The binder covered a surface of strands and loops on the molybdopterin synthase sulfur carrier subunit from Chloroflexota, where exposed tyrosines and small hydrophobic residues lay between an acidic loop, a pair of arginines and the C-terminal tail.

Target: MTTVHVRLYAGLQDMIGARDIDMDLPAGATVARLREQLGQQYPVVQAFLPVLVCAVDEEYVPNEHVLREGDRVALIPPVSGGR

Starting antibody Fv: VH: EVQLVESGGGLIQPGGSLRLSCAASGLTFSRSRFSWVRQAPGKGLEWVSVILTDGSTNYADSVKGRFTISRDNSKNTLYLQMNSLRAEDTAVYYCAREPPDSISWGQGTLVTVSS VL: DIQMTQSPSSLSASVGDRVTITCQASQDGLAILNWYQQKPGKAPKLLIYDTDSLQTGVPSRFSGSGSGTDFTFTISSLQPEDIATYYCQQLDEGSRTFGQGTRLEIK

A model of the two together, with the target as the first chain:
């Protein structure tokens, strides 16, 4: 079991109702698993899951990135459609 | 400590070309996003371009088709190729590294476009 | 495209005054809203990120608030070293739009 600390940026906070959440993930879980689990807990963000940007320790990371216990994970919502 | 150093600014005639460089240190370059932001003398900040970790780019409408942002991860260097320069492109050009909860800026390099 | 309208464009206040600067986005979005301070001849400095989060090392007299399209930046008690130009900035995946700036002076 791996617990990560997730900071939700911008309007994602309002959709989920929190700025910061803790997430418990299986040991060896990747960012891809984190996205999947987030959508299960908060169905309101399902449409954004494929395009959420993830950063860990001030570095942008891909879906294959393996999360470690106590990681500080930033989730940043997709591009707004201001056209 | 993150450090960003711009270079390549100078005086150029309208219609000319110039390439700016931004040397980065104290960071994981390939996992960073970068922007160019410019500021005309006595004016406000204007975003110019961004490059993401996957190499995808976007541009302000005022520079689309004339400017190209690029990166060389092996040299930890960000570039801005500026073509078809106009007087209104005169500005100090900053590079910026964009982590989610902090932004690091360079010192800026001056580009003057004048006959 | 999203435009950021910042007001006032300039402001004069006395040491100890409460200072308020506003920023309005042309449309609601999921974007990050930051506030920067810029002193003459220097690069901008991030003060507040994501509406109301204070950057490390920034004095607590600086604060931010807002939601939707309307955002406010406040200095609770103006200090002489706060003379600068202040900018809001909206960031999303593909754009970074700045407000026009507010030049702050001490009377």
């Amino acid at each position: 079991m791996t617990t990560v600390h997730v900071r939700l940026y911008a309007g994602l906070q309002d959709m989920i109702g929190a700025r910061d959440i803790d997430m418990d993930l299986p040991a060896g879980a990747t960012v891809a698993r984190l996205r999947e689990q987030l959508g299960q807990q908060y169905p309101v963000v399902q449409a954004f899951l494929p395009v959420l940007v993830c950063a860990v320790d001030e570095e942008y990371v891909p879906n294959e990135h393996v999360l470690r216990e106590g990681d500080r994970v930033a989730l940043i919502p997709p591009v707004s459609g201001g056209r | 400590e993150v450090q960003l150093v711009e270079s390549g600014g100078g005086l150029i005639q309208p219609g000319g070309s110039l390439r700016l460089s931004c040397a980065a240190s104290g960071l994981t370059f390939s996992r960073s996003r970068f922007s160019w932001v410019r500021q005309a003398p006595g004016k406000g900040l204007e975003w110019v371009s961004v490059i993401l970790t996957d190499g995808s780019t976007n541009y302000a409408d005022s520079v689309k088709g004339r400017f190209t942002i690029s990166r060389d991860n092996s040299k930890n260097t960000l570039y801005l190729q500026m073509n078809s320069l106009r007087a209104e492109d005169t500005a100090v050009y900053y590079c910026a590294r964009e982590p989610p909860d902090s932004i690091s800026w360079g010192q800026g390099t001056l580009v003057t476009v004048s006959s | 495209d999203i435009q950021m309208t910042q007001s006032p464009s300039s402001l004069s206040a006395s040491v100890g005054d409460r200072v308020t600067i506003t920023c309005q986005a042309s449309q609601d979005g999921l974007a990050i809203l930051n506030w920067y301070q810029q002193k003459p001849g220097k690069a901008p400095k991030l003060l507040i990120y994501d509406t109301d989060s204070l950057q490390t090392g920034v004095p607590s007299r600086f604060s931010g608030s807002g939601s939707g399209t309307d955002f406010t930046f406040t200095i609770s008690s103006l200090q002489p070293e706060d003379i600068a130009t202040y900018y809001c900035q909206q960031l999303d995946e593909g754009s970074r739009t700045f407000g026009q700036g507010t030049r702050l002076e001490i009377k």

All structures and outcomes here were computed, and none was confirmed by experiment. Numbering runs sequentially along each chain. Binder residues are marked heavy or light, and unmarked residues belong to the target. Each round was compared with the baseline, the best design up to that point.

Round 1 combined heavy R33W + light S53P + light D92N. The arginine had rested against Y60, the serine had hydrogen-bonded to R7 and R19, and the aspartate had touched V79 and bonded to S80. Our calculations indicated that the trio favored complex formation, and it became the baseline. Heavy W33 spread across V53, Y60 and V79, light P53 leaned on R19, and light N92 only grazed the tail. A broad ring plausibly suited that hydrophobic patch, although no substitution was tested alone.

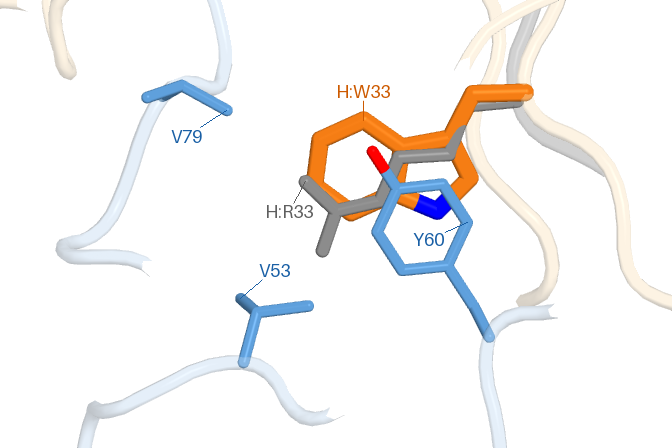
Heavy R33W beside V53, Y60 and V79, with the old side chain gray, the new one orange and target residues blue. The close-ups each come from a single predicted structure, whose polar contacts are dashed; some don't hold up in repeat predictions, and the text doesn't count them.

Round 2 tried light R96W, replacing an arginine that hydrogen-bonded to the V79 backbone. With this swap the binder ended up weaker in the prediction, and the baseline stood. The tryptophan found no lasting contact, and heavy N58 lost its hold on G81. Exposed tail backbone probably suited a long, flexible hydrogen-bond donor better than a rigid ring.

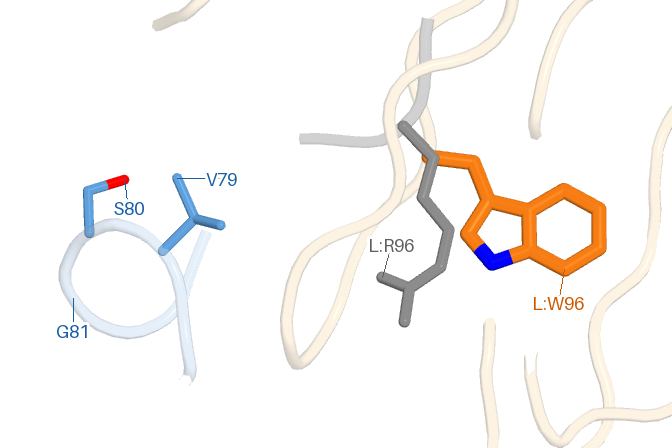
Light R96W with V79, S80 and G81.

Round 3 made heavy L52Y, where leucine had lain against S80. The substitution appeared highly beneficial to predicted binding and was carried forward. The tyrosine hydrogen-bonded to the S80 backbone and lay along S80, G81 and G82, while heavy W33 also reached G82. Glycines leave the backbone accessible, so a flat ring with a polar tip likely fitted well, outweighing the loss of the heavy R97 salt bridge to E58.

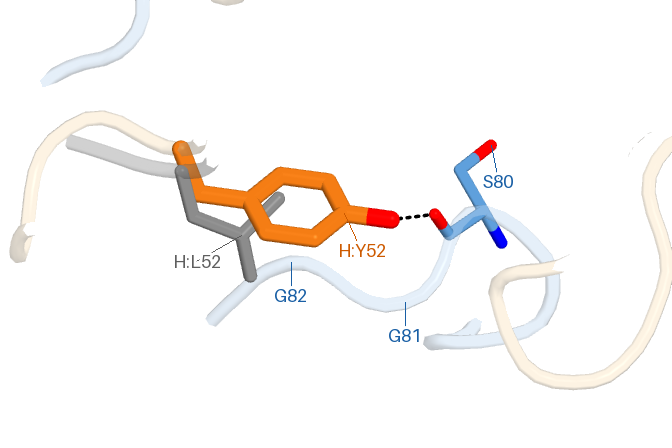
Heavy L52Y with S80, G81 and G82.

Round 4 brought heavy R97Y + D101N + S102G. All three original residues met E58: the arginine bonded to its backbone, the serine also hydrogen-bonded to it, and the aspartate placed a like charge nearby. The calculations indicated that this set strongly disfavored complex formation, so it was dropped. Heavy N101 bonded to Y9 and E58, but heavy Y97 merely brushed E58, heavy G102 had no stable partner, and heavy Y52 lost its bond to S80. Those losses may have outweighed any relief of repulsion.

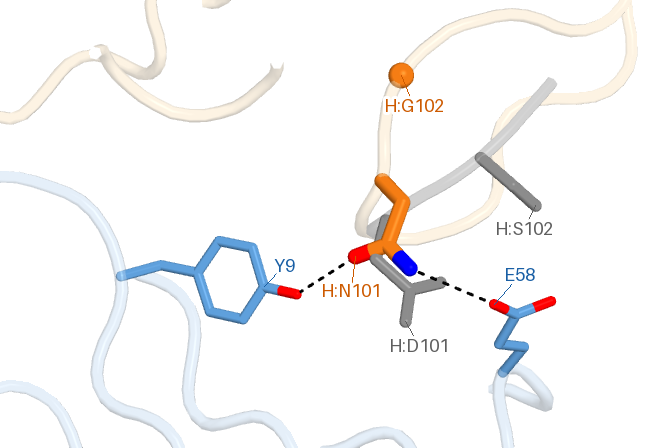
Heavy D101N + S102G with Y9 and E58.

Round 5 tested heavy T28P + R31V + R97L. The threonine had hydrogen-bonded to E59, heavy R31 had formed a salt bridge to E59 and a backbone bond to Y60, and heavy R97 had held the E58 backbone. The modelled binder came out far weaker and was discarded. It docked differently, with none of the new residues in steady contact. Stripping three polar partners from the acidic loop probably removed an anchor.

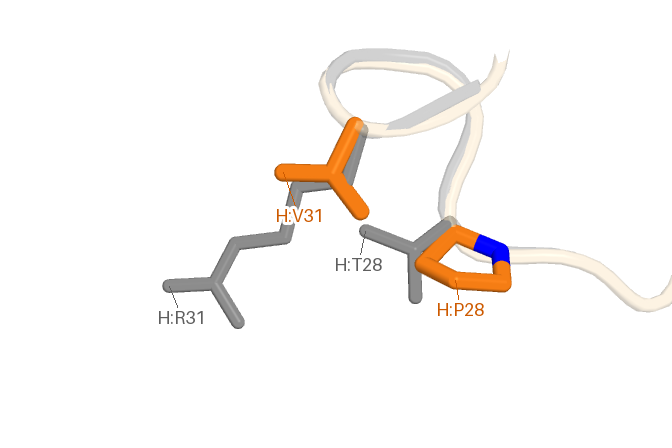
Heavy R31V + T28P, with the earlier binder overlaid on this round's pose and no target residue near enough to draw.

Round 6 paired heavy P99M + light L30K, whose predecessors had touched E58 and G11, respectively. The pair appeared beneficial to computed binding and became the baseline. Methionine extended along E58, E59 and Y60, the lysine skimmed A10, G11 and V79, and heavy R97 regained its salt bridge to E58. The methionine's longer reach was a plausible cause, but its effect was not isolated.

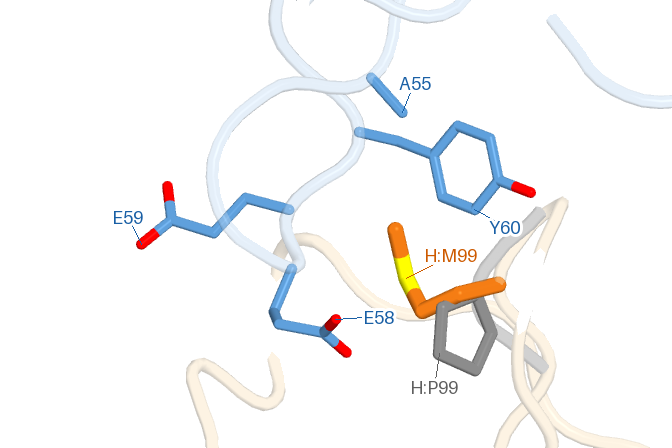
Heavy P99M with A55, E58, E59 and Y60.

Round 7 introduced heavy R97N + heavy P100Y + light D50I. The arginine had gripped E58, the proline had nestled among Y9, A55, Y60, A74 and I76, and the aspartate had engaged Y9, A10 and R19, the last through a salt bridge. By our calculations the combination heavily disfavored the complex, and it was set aside. The binder shifted pose, leaving heavy Y100 against M15 and V44, light I50 barely reaching M15, and heavy N97 without a partner. Disturbing two salt bridges and the hydrophobic center together was probably too much.

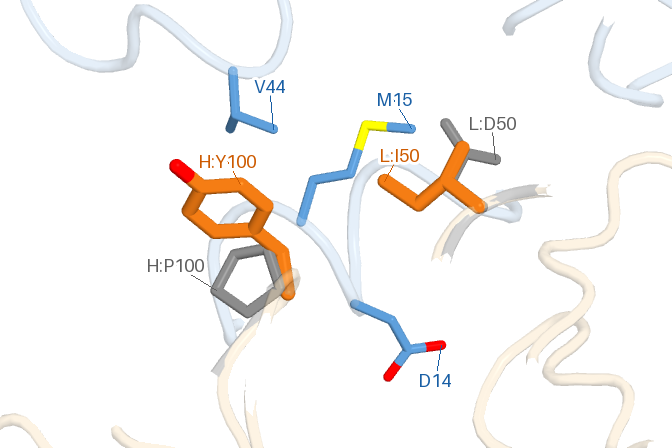
Heavy P100Y + light D50I with D14, M15 and V44, the earlier binder overlaid on this round's pose.

Round 8 made heavy Y52H + D54T + P100F. The tyrosine had lined S80 through G82, the aspartate had paired with R83, and the proline had occupied the central patch. Swapping these in gave a much weaker predicted binder, which was not kept. Phenylalanine retained most of the proline's neighbors, but heavy H52 and heavy T54 both fell out of contact. Release of the tail seemed the likeliest explanation.

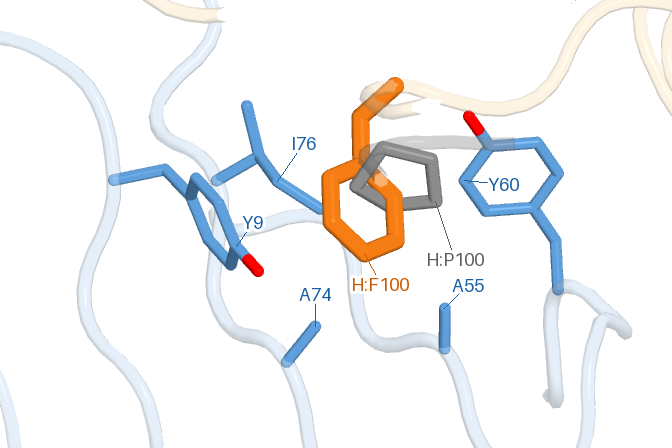
Heavy P100F with Y9, A55, Y60, A74 and I76.

Round 9 tried heavy P100M + D101K, changing the central proline and the aspartate beside E58. The pair appeared very detrimental to modelled binding, and the baseline held. Methionine touched only Y9 and I76, while lysine brushed Y9 and formed no salt bridge with E58. Proline's compact ring may have both fitted the patch and set the loop's shape.

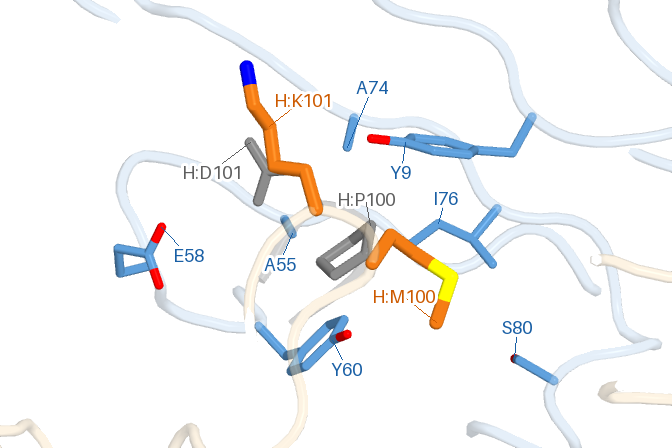
Heavy P100M + D101K with Y9, A55, E58, Y60, A74, I76 and S80.

Round 10 tested heavy R31A alone. The arginine had contacted E59, Y60 and P62, forming a salt bridge with E59. Calculations indicated that the substitution disfavored complex formation, and it was rejected. Alanine still touched E59 and kept the backbone bond to Y60, so the cost probably came from losing the charge and reach of the side chain.

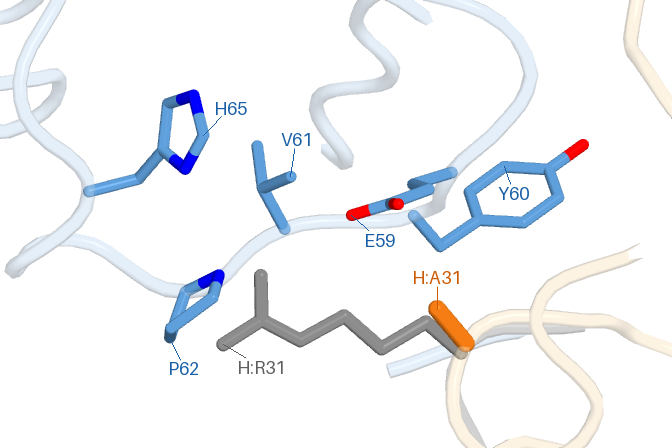
Heavy R31A with E59, Y60, V61, P62 and H65.

Round 11 made light G29A, at a glycine that scarcely reached V79. With alanine in place, the binder was predicted to bind much like the baseline, which was retained. The contact stayed marginal, suggesting that an extra methyl group mattered little at this rim.

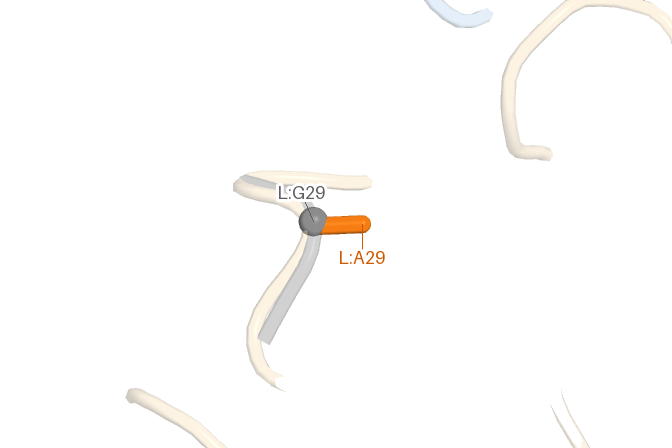
Light G29A, with no target residue near enough to draw.

Round 12 combined heavy Y52W + heavy D101I + light G94F. The tyrosine had bonded to the S80 backbone, the aspartate had sat near E58, and the glycine had shared a backbone hydrogen bond with V79. The set appeared severely detrimental to predicted binding and was dropped. Isoleucine touched Y9, but neither new aromatic residue held the target. The tail may have needed a particular fit that bulk could not supply.

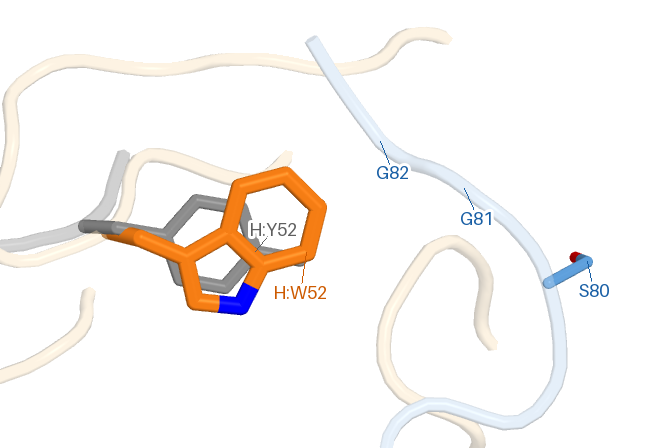
Heavy Y52W with S80, G81 and G82.

Round 13 paired heavy D101T + light L91F, replacing the aspartate near E58 and a leucine that grazed V79 and S80. Our calculations had the pair strongly disfavoring complex formation, so the baseline remained. Threonine gained a hydrogen bond to E58, yet phenylalanine made no stable contact, and heavy W33 and heavy Y52 lost tail interactions. The larger ring may have displaced the tail, though the aspartate's removal could also have contributed.

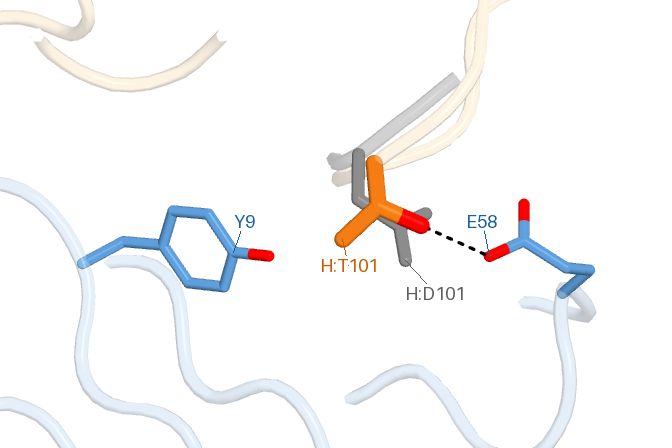
Heavy D101T with Y9 and E58.

Round 14 tested heavy R31K + light Y49F. The arginine had paired with E59 and touched Y60 and P62, while the tyrosine had bonded to R7 and rested on Y9. The swap left predicted binding about level with the baseline and was not adopted. Lysine preserved the salt bridge and the Y60 backbone bond, and phenylalanine lay against R7 and Y9. Beside the alanine result, this suggested that a long, positive side chain was what counted at heavy 31.

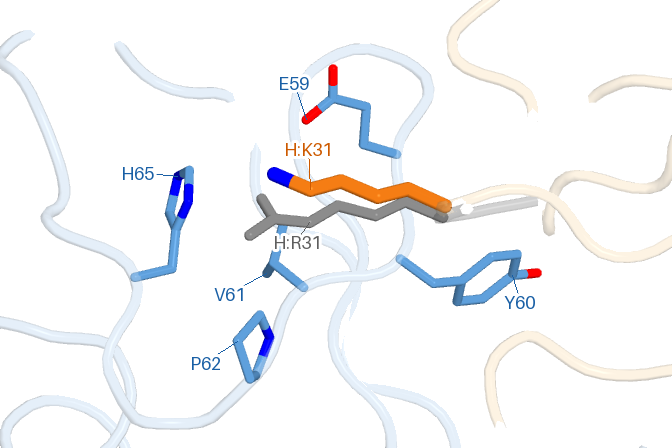
Heavy R31K with E59, Y60, V61, P62 and H65.

Round 15 tried light N92Y, where asparagine only brushed V79. It appeared inconsequential for computed binding, and the baseline was unchanged. Tyrosine likewise just grazed V79, so its added surface apparently went unused.

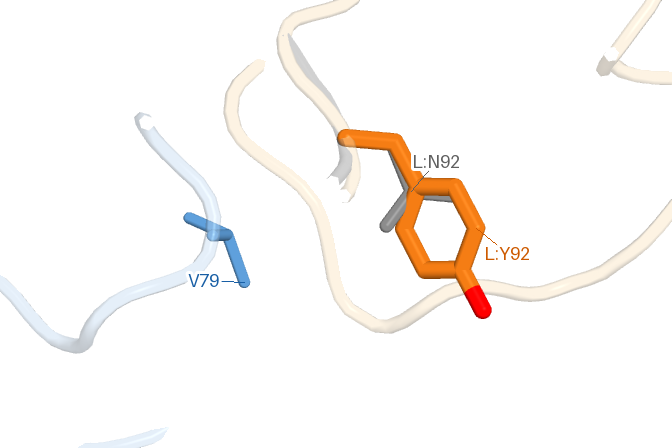
Light N92Y with V79.

The best design overall came from round 6 and carried heavy R33W + L52Y + P99M with light L30K + S53P + D92N. It was predicted to bind far better than the start, with a confidently modelled interface.

Final design: VH: EVQLVESGGGLIQPGGSLRLSCAASGLTFSRSWFSWVRQAPGKGLEWVSVIYTDGSTNYADSVKGRFTISRDNSKNTLYLQMNSLRAEDTAVYYCAREMPDSISWGQGTLVTVSS VL: DIQMTQSPSSLSASVGDRVTITCQASQDGKAILNWYQQKPGKAPKLLIYDTDPLQTGVPSRFSGSGSGTDFTFTISSLQPEDIATYYCQQLNEGSRTFGQGTRLEIK

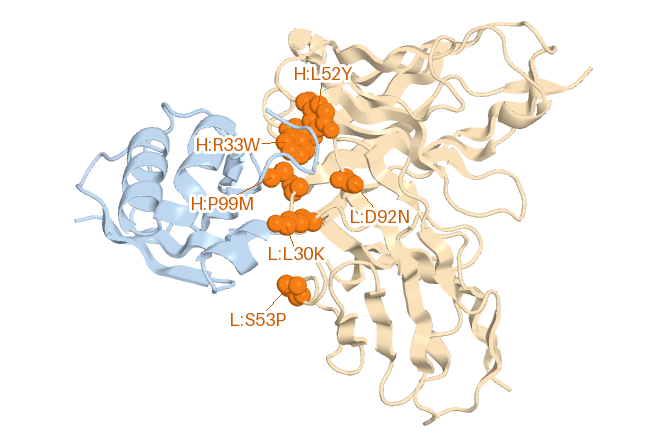
The final complex, with the target pale blue, the binder pale orange and side chains that differ from the start as orange spheres.

For this target, the predictions favored a binder that held the tail, the hydrophobic center and the charged flanks together. Along the tail they most clearly favored tyrosine at heavy 52, with arginine at light 96 bonding to the backbone. The best model also placed tryptophan at heavy 33 over V53, Y60 and the tail, compact proline at heavy 100 in the center, and methionine at heavy 99 along the acidic loop. That loop suited arginine or lysine at heavy 31 and arginine at heavy 97, while aspartates at light 50, light 52 and heavy 54 answered R19 and R83.

The predictions argued against removing those charged partners or crowding the tail with aromatics at light 91, 94 or 96, although much of that evidence came from combined substitutions. Every design that replaced heavy D101 also fared far worse despite its like charge beside E58, a pattern that the contacts did not clearly explain and no single substitution tested. The changes tried at light 29 and 92 on the rim were tolerated but offered no predicted gain.